The target is a bacterial carbonic anhydrase: MEKLYKGIHEFKESHFKKEEDFFKRLSEEQAPEVLFITCSDSRVDPNLVTQSKPGELFIVRNVGNIIPPYDSIKDKNNVAAAIEFAVLSLKIKDIIVCGHSNCGAMQAIFKDEKELNNMPHLRDWLKLALPVKKMIERYYPNAQGESRQRIVEEENILAQLQNIQTYPFVAQALEQGSLHLHGWYYDIGSGSMFAYNPEKDIFEEIRYGKNA

The starting nanobody, numbered sequentially along its chain, is: DVQLVESGGGLVQPGGSLRLSCAASGFTDSFYIMGWFRQAPGKEREFIGAIRWVIGNKYYAVSEKGRFTISRDNSKNTLYLQMNSLRPEDTAVYYCAAIPRRYLGNYIPENVDYWGQGTLVTVSS

Folding the sequences together gives this model.
Amino acid sequence: MEKLYKGIHEFKESHFKKEEDFFKRLSEEQAPEVLFITCSDSRVDPNLVTQSKPGELFIVRNVGNIIPPYDSIKDKNNVAAAIEFAVLSLKIKDIIVCGHSNCGAMQAIFKDEKELNNMPHLRDWLKLALPVKKMIERYYPNAQGESRQRIVEEENILAQLQNIQTYPFVAQALEQGSLHLHGWYYDIGSGSMFAYNPEKDIFEEIRYGKNA
Amino acid sequence: DVQLVESGGGLVQPGGSLRLSCAASGFTDSFYIMGWFRQAPGKEREFIGAIRWVIGNKYYAVSEKGRFTISRDNSKNTLYLQMNSLRPEDTAVYYCAAIPRRYLGNYIPENVDYWGQGTLVTVSS
Repeated sequence: MEKLYKGIHEFKESHFKKEEDFFKRLSEEQAPEVLFITCSDSRVDPNLVTQSKPGELFIVRNVGNIIPPYDSIKDKNNVAAAIEFAVLSLKIKDIIVCGHSNCGAMQAIFKDEKELNNMPHLRDWLKLALPVKKMIERYYPNAQGESRQRIVEEENILAQLQNIQTYPFVAQALEQGSLHLHGWYYDIGSGSMFAYNPEKDIFEEIRYGKNA
Repeated sequence: DVQLVESGGGLVQPGGSLRLSCAASGFTDSFYIMGWFRQAPGKEREFIGAIRWVIGNKYYAVSEKGRFTISRDNSKNTLYLQMNSLRPEDTAVYYCAAIPRRYLGNYIPENVDYWGQGTLVTVSS
């Protein structure tokens, strides 16, 4: 806890003081243009990897960067509420579903259900990704090792992009051209971000400047 | 298992319009591209067009461009084919199809994993 106390103090005495006018304007309202949906994994920091400032990204995090299908929601759901607010109230223009390498959730969906009995809420949450598990087993039966794990992680991003389109107000905004969807894959070890190219059906490294 | 059920076929006069629907149920996922094929009497099934579940890119056979439009409603898991300016040669059984994503750009009947039962469209005076 002491490291966090020091960090909070340093933020106020340094970053905040250097940017007081910015934080004063920020205190009145937010106007993000991007909904950033990603994993709770501690190694993924949306603002850091995009070099974004406070107020630029509306961020949703959960185990496995999972978006429940609209019809599967029977009660209160944090992900659904956040999407509704971002799209209908904040009028965001872009939704990014960002998965990542070495994803513990994507490894856990291949465990026997009994191995998760001590975490019943996690077990039940991960059932939302069972369609991904079944698809991998059916269509990638010979994949092995790190390449298999990356296929699983990437296919999960595509599954969540499909799921978010089951939200009627998302589907409507997409049809009108006021909203766009993006699938990103963050490779923790290389620092590279990949974006899904639907015309080539591949994740391509995002590049800017000399290699763009 | 995936089940595909077409509806909306029928008799229409030349120059008319018709909207076909395909209700998908069971296991469907981002692995599939959803498409429409048709089979005229005595002919092989031919590709009309397809759309991605994940991102709504649309792909049409060159001969059908401009008259037919594919759309979807993911909240209802439903695919549509809007057909305009219909001609007698459009008379066929129209099939909904689920095509594995690995066959992107290669839309032949042999690459289809799941077919609907078909709906008959007849274009005549």

Every structure and outcome described here is a computed prediction, and none rests on a binding measurement.

The first trial makes Tyr32Phe in the binder's CDR1, where the tyrosine lies against target Tyr139 and hydrogen-bonds to it. Predicted affinity is lower, so the starting design remains the template, the best design so far and the basis for the next trial. The variant cannot be placed reliably on the target. Since only a hydroxyl is removed, its hydrogen bond probably matters in this template.

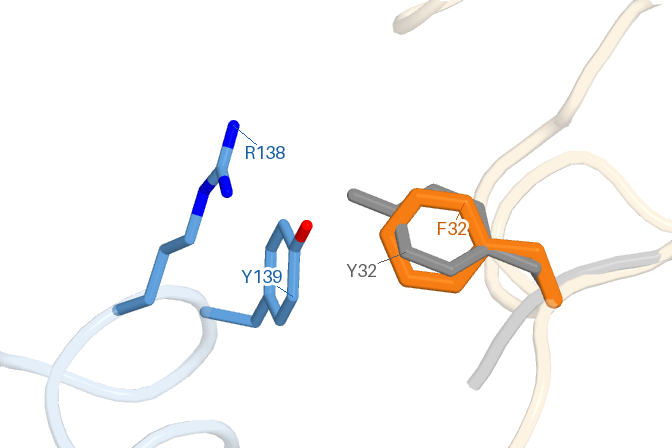
Tyr32Phe is overlaid on the template's pose near target Arg138 and Tyr139, with the old side chain gray, the new one orange and target residues blue. Here and below, any dashes link polar atoms that lie close in one sampled model; the description keeps to bonds found in a majority of the models.

Trial 2 combines Ser30Thr + Arg101Tyr + Leu104Asp. Binder Ser30 rests on target Leu158 and hydrogen-bonds through its backbone to Gln162. In CDR3, Arg101 forms salt bridges with target Glu155 and Asp201, while Leu104 grazes the target's Pro198–Asp201 loop. The variant is expected to be a weaker binder, and its contacts are uncertain. Removing a positive charge and adding a negative one beside acidic residues is a plausible cause, although no mutation is isolated.

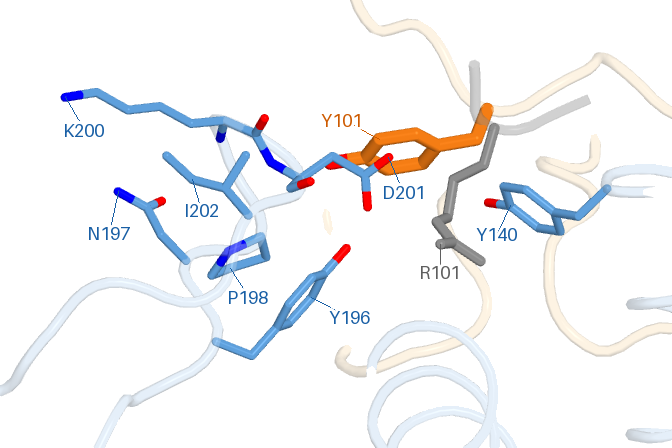
Arg101Tyr is overlaid on the template's pose near target Tyr140, Tyr196 and Asp201.

In trial 3, Ile55Asn replaces a CDR2 residue that sits against target Tyr196 and Pro198. Predicted affinity falls. No dependable pose emerges, but a polar amide is probably a poor substitute for a hydrocarbon side chain against these two rings.

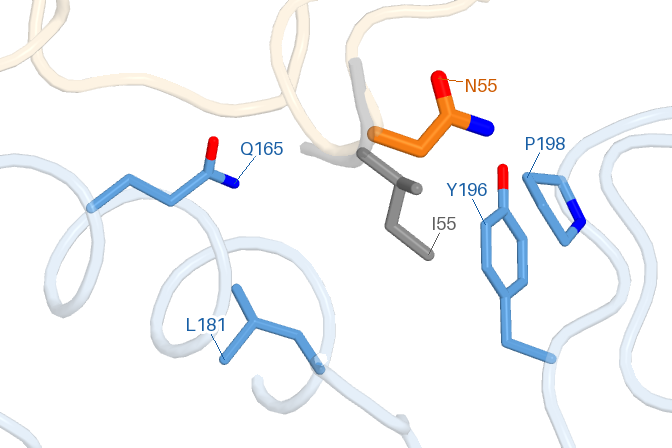
Ile55Asn is shown with target Gln165, Leu181, Tyr196 and Pro198.

Trial 4 changes the neighbouring position with Val54Leu. The valine contacts target Leu158 and Leu161, and its backbone hydrogen-bonds to Gln165. Predicted affinity is about the same, and the template is kept. Leucine retains target Leu161 and reaches Tyr196 and Pro198, but gives up Leu158 and the backbone bond. Binder Arg52 also loses its salt bridge to target Asp201, and binder Ile55 its contact with Tyr196. The gains and losses appear to cancel.

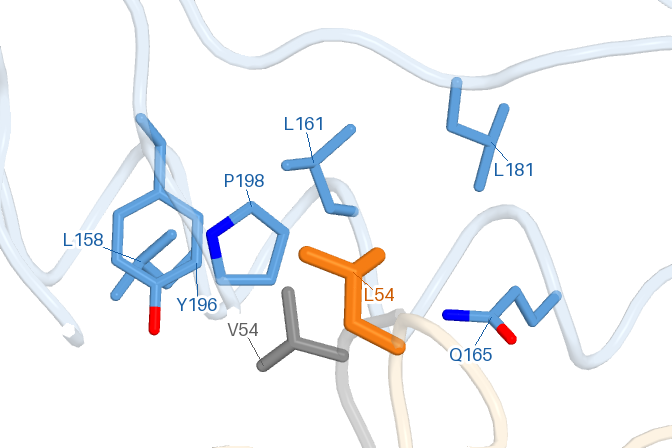
Val54Leu is shown among target Leu158, Leu161, Gln165, Tyr196 and Pro198.

Trial 5, Tyr32Val, returns to the tyrosine that touches and hydrogen-bonds to target Tyr139. A weaker binder is expected. The variant has no reliable pose, but valine offers neither the hydroxyl nor the ring, so it probably engages that tyrosine less well.

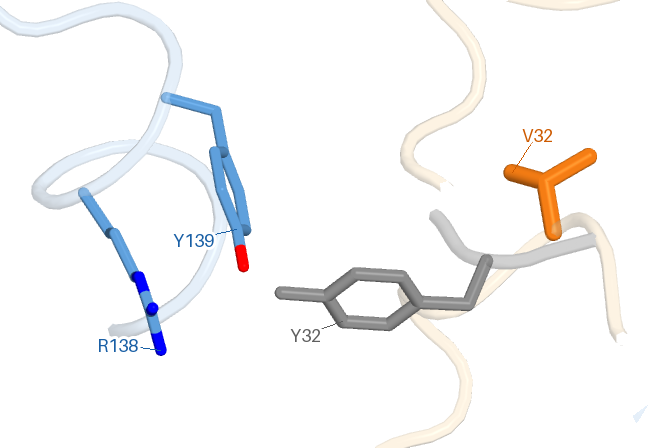
Tyr32Val is overlaid on the template's pose beside target Arg138 and Tyr139.

Trial 6 makes Asn57Gly in CDR2, where the asparagine only brushes target Pro198 and Glu199. Predicted affinity is higher, and this variant becomes the template. Glycine makes no persistent target contact, and binder Arg52 loses its salt bridge to target Asp201, so the contacts do not explain the gain. One possibility is that glycine's backbone freedom lets the loop settle more easily.

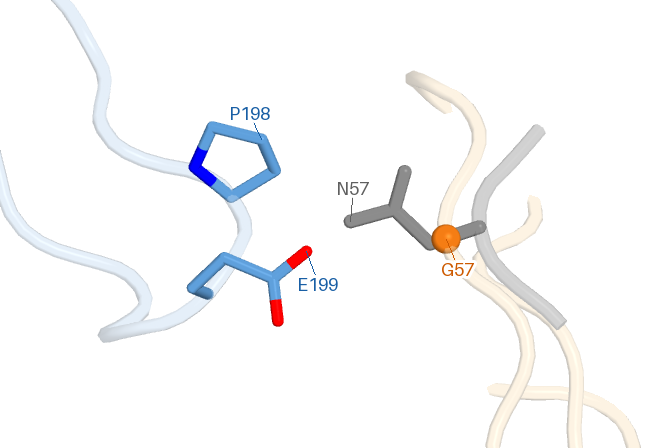
Asn57Gly is shown beside target Pro198 and Glu199.

Trial 7 introduces Val54Tyr + Gly57Arg + Arg102Asp. Binder Val54 meets target Leu158, Leu161 and Gln165, whereas binder Gly57 has no regular partner and Arg102 only skims target Asp201. Predicted affinity is much lower, and the new contacts cannot be assigned. Tyrosine may be too bulky for a site that accepts valine or leucine, and the aspartate may repel target Asp201, but the three effects cannot be separated.

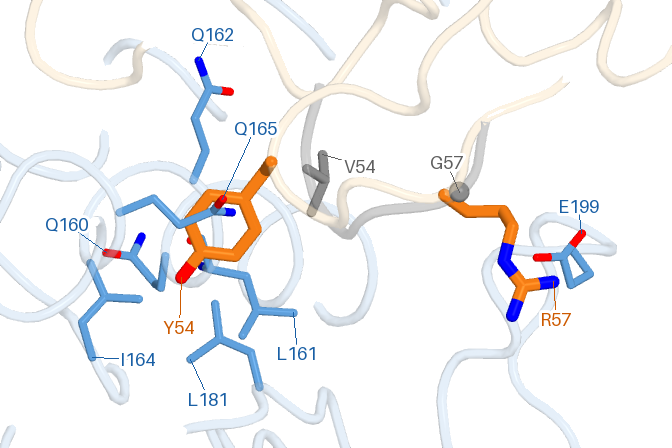
Val54Tyr and Gly57Arg are overlaid on the template's pose near target Leu161, Gln165, Leu181 and Glu199.

Trial 8 tests Ser30Ile. In the current template, the serine touches target Ala159 and makes a backbone hydrogen bond to Gln162. Predicted affinity is essentially unchanged, so serine stays. Isoleucine spreads across target Leu158, Ala159 and Gln162 but lacks the backbone bond, which suggests an even exchange of a polar interaction for nonpolar contact.

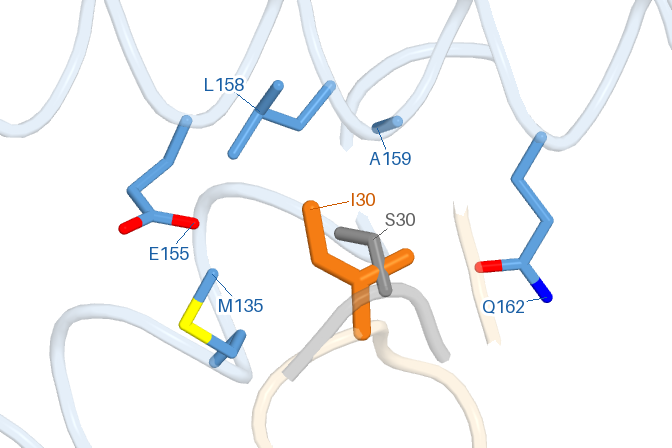
Ser30Ile is shown with target Leu158, Ala159 and Gln162.

Trial 9 alters CDR1 with Thr28His + Ser30Tyr + Phe31Leu. The backbones of binder Thr28 and Ser30 both hydrogen-bond to target Gln162, the serine also touches Ala159, and binder Phe31 lies against target Met135 and Tyr139. This combination is expected to be a weaker binder. With no trustworthy pose, the cause stays open, though changing three nearby side chains may disturb how the loop presents its backbone to target Gln162.

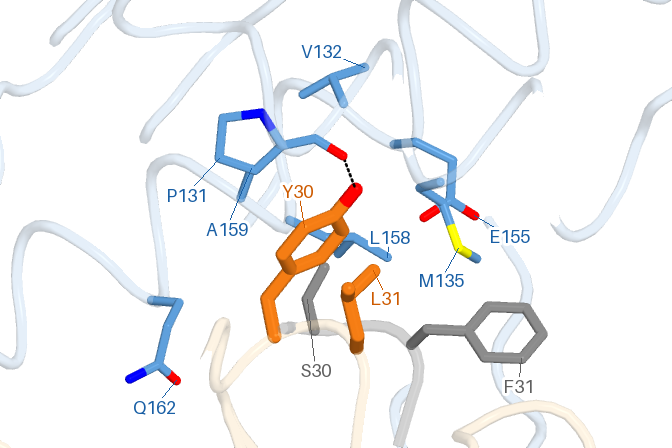
Ser30Tyr and Phe31Leu are shown near target Met135, Glu155, Ala159 and Gln162.

In trial 10, Phe31Pro replaces the ring that contacts target Met135 and Tyr139. Predicted affinity drops sharply, and the binding geometry is unresolved. Proline removes the aromatic surface, restricts the backbone and lacks an amide hydrogen, so it probably distorts CDR1 as well as reducing contact.

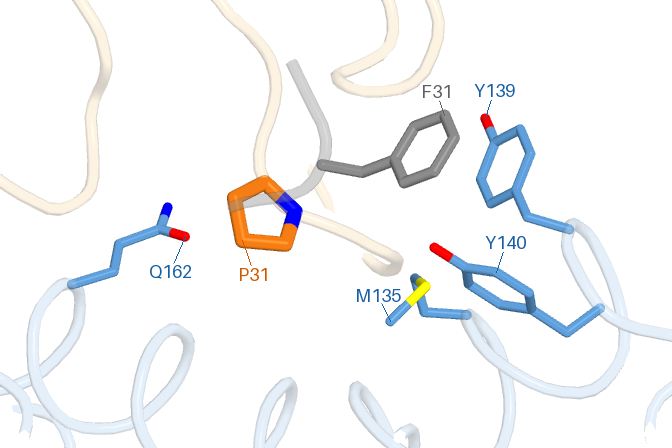
Phe31Pro is shown with target Met135, Tyr139, Tyr140 and Gln162.

Trial 11 makes Ser30Glu, at the serine that meets target Ala159 and Gln162. The variant is expected to be a much weaker binder and has no well-defined pose. Because isoleucine is tolerated here, size alone is an unlikely explanation. More probably, a carboxylate is costly to bury against a largely nonpolar helical patch close to target Glu155.

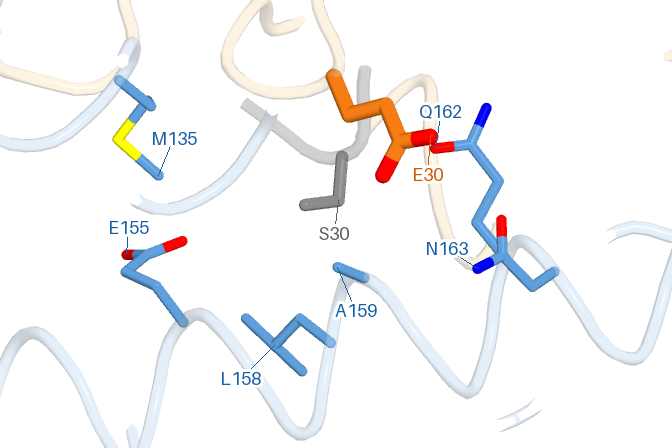
Ser30Glu is shown near target Glu155, Leu158, Ala159 and Gln162.

Trial 12 combines Ser30Tyr + Phe31Val + Arg52Lys. The serine contacts target Ala159 and Gln162, and the phenylalanine Met135 and Tyr139. The arginine rests on target Pro198, hydrogen-bonds to its backbone and forms a salt bridge with Glu199. Predicted affinity hardly moves, and the template stands.

Binder Tyr30 keeps the backbone bond and covers target Met135, Glu155, Leu158, Ala159 and Gln162. The valine retains both of the phenylalanine's partners, while the lysine keeps only the hydrogen bond. Binder Tyr32 and Ile55 lose their packing against target Tyr139 and Tyr196, respectively, which may offset the broader contact at position 30. Tyrosine evidently can fit there, so it need not be the cause of the result in trial 9.

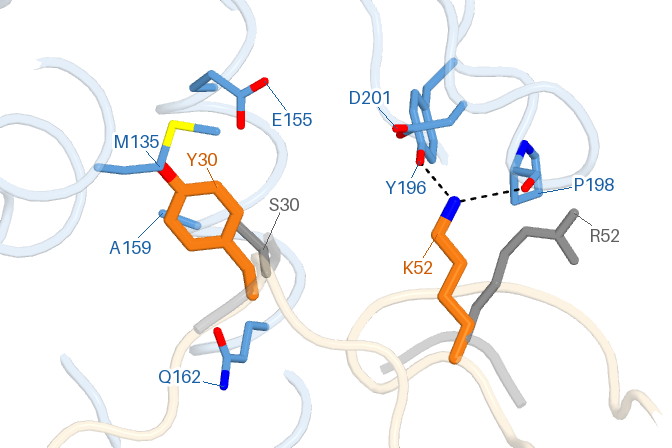
Ser30Tyr and Arg52Lys are shown with target Met135, Ala159, Gln162, Tyr196 and Pro198.

Trial 13 makes Asp29Leu in CDR1, where the aspartate has only glancing contact with target Met135 and Gln162. Predicted affinity is much higher, and the mutation joins Asn57Gly in the template. The leucine hydrogen-bonds to target Gln162 through its backbone. Elsewhere, binder Phe31 leaves target Tyr139 and gains Glu155, binder Ile55 reaches target Leu181, and framework Ser75 meets target Thr166. As the leucine side chain has no clear partner, the benefit may come from removing a charge near a nonpolar surface and letting the binder seat differently.

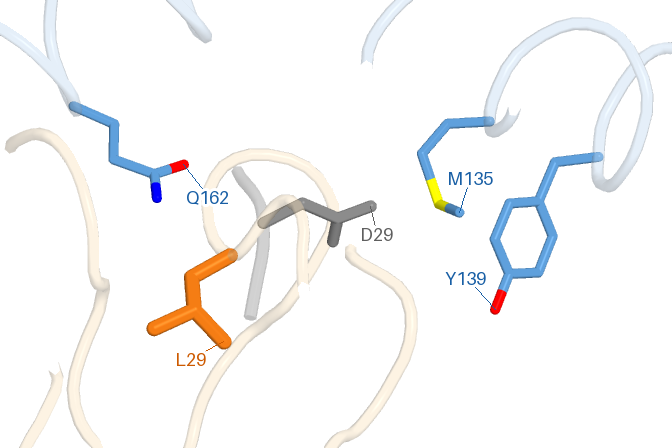
Asp29Leu is shown with target Met135, Tyr139 and Gln162.

Trial 14 applies Thr28Phe + Phe31Tyr + Arg101Val. The threonine now lies against target Pro131 and Met135, the phenylalanine against Met135, Ile136 and Glu155, and the arginine pairs with Glu155 and Asp201. A much weaker binder is expected, and no reliable contacts are available. Losing the salt bridges is a likely contributor, consistent with trial 2, although the larger CDR1 side chains could also be responsible.

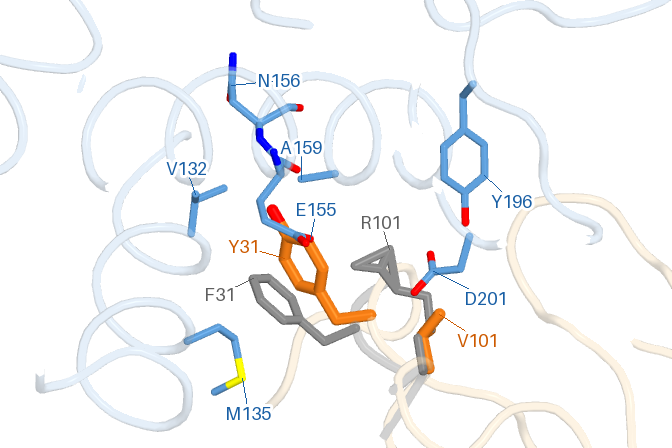
Phe31Tyr and Arg101Val are overlaid on the template's pose near target Met135, Glu155, Tyr196 and Asp201.

Trial 15 makes Phe31Arg + Ile55Phe + Gly57Asp. Binder Phe31 contacts target Met135, Ile136 and Glu155, the isoleucine contacts target Leu181, Tyr196 and Pro198, and the glycine just reaches Glu199. Predicted affinity is far lower, with the pose left uncertain. Arginine would bring charge to a mostly hydrophobic site, and aspartate would sit near target Glu199. Either could be unfavorable, but the trial singles out no mutation.

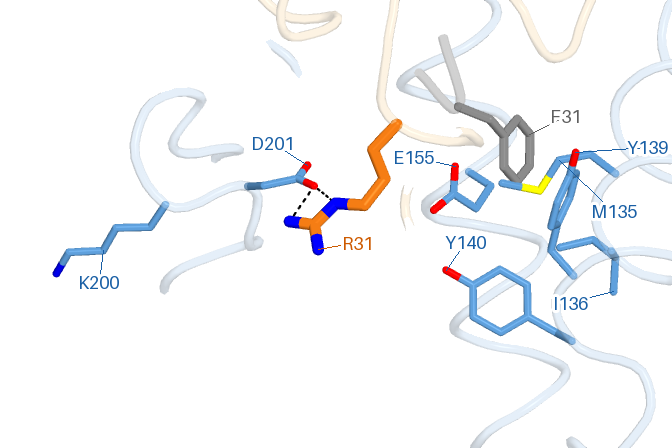
Phe31Arg is shown among target Met135, Ile136, Tyr139 and Glu155.

Trial 16 combines Tyr32Phe + Arg52His + Ile55Phe. The tyrosine touches and hydrogen-bonds to target Tyr139. The arginine hydrogen-bonds to target Tyr196 and the Pro198 backbone, lies against that proline and pairs with Asp201, while the isoleucine contacts Leu181, Tyr196 and Pro198. The variant is expected to be a stronger binder and becomes the template.

Binder Phe32 now rests on target Met135 and Tyr139. The histidine keeps the bond to target Tyr196 and packs against it and Pro198, without the salt bridge or backbone bond. Binder Phe55 adds target Leu161 to the isoleucine's partners. Binder Thr28 and Asn74 gain hydrogen bonds to target Gln162 and Gln165, respectively, and binder Leu104 meets target Glu199. Fuller packing plausibly outweighs the lost polar interactions, though the credit belongs to the set. Tyr32Phe alone lowers predicted affinity in trial 1, so here its cost is either outweighed or removed by the changed surroundings.

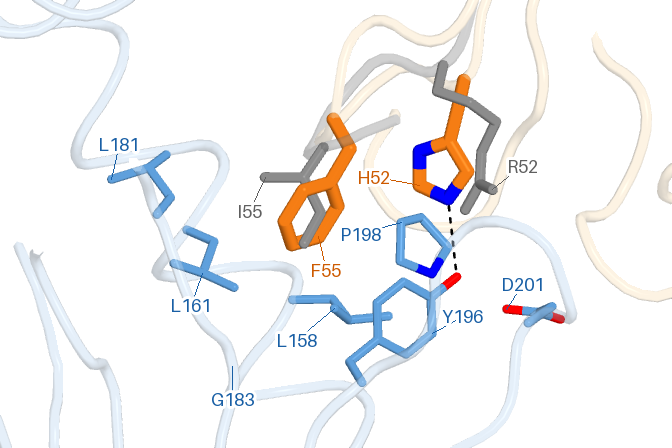
Ile55Phe and Arg52His are shown with target Leu161, Leu181, Tyr196, Pro198 and Asp201.

The best design overall carries Asp29Leu + Tyr32Phe + Arg52His + Ile55Phe + Asn57Gly. Its predicted affinity is much higher than that of the start, and its interface is modelled with confidence.

Its sequence is: DVQLVESGGGLVQPGGSLRLSCAASGFTLSFFIMGWFRQAPGKEREFIGAIHWVFGGKYYAVSEKGRFTISRDNSKNTLYLQMNSLRPEDTAVYYCAAIPRRYLGNYIPENVDYWGQGTLVTVSS

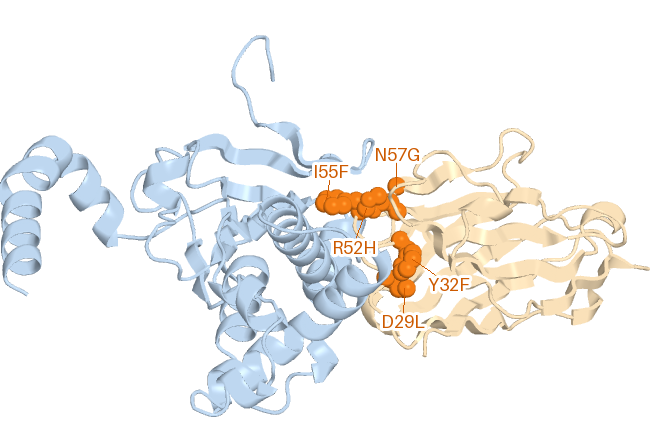
The whole final complex shows the target in pale blue and the binder in pale orange, with side chains that differ from the start as orange spheres.

Against this target, the predictions favor an uncharged stretch at binder positions 29–32, with backbone hydrogen bonds to target Gln162 and hydrophobic contact around Met135 and Tyr139. Leucine is preferred to aspartate at 29. Position 30 accepts serine, isoleucine or, in one combination, tyrosine, and no variant improves on phenylalanine at 31. Position 32 suits an aromatic ring, with phenylalanine succeeding only alongside other mutations.

In CDR2, they favor hydrophobic side chains at 54 and 55 against target Leu161, Leu181, Tyr196 and Pro198. The best arrangement is binder Val54 and Phe55 with His52 and a glycine at 57, while the Val54 backbone and framework Arg72 and Asn74 hydrogen-bond to target Gln165. In CDR3, Arg101 appears worth keeping opposite target Glu155 and Asp201, although it is never changed alone. The clearest things to avoid in the binder are acidic residues at 29 and 30, proline at 31, valine at 32 and a polar amide at 55.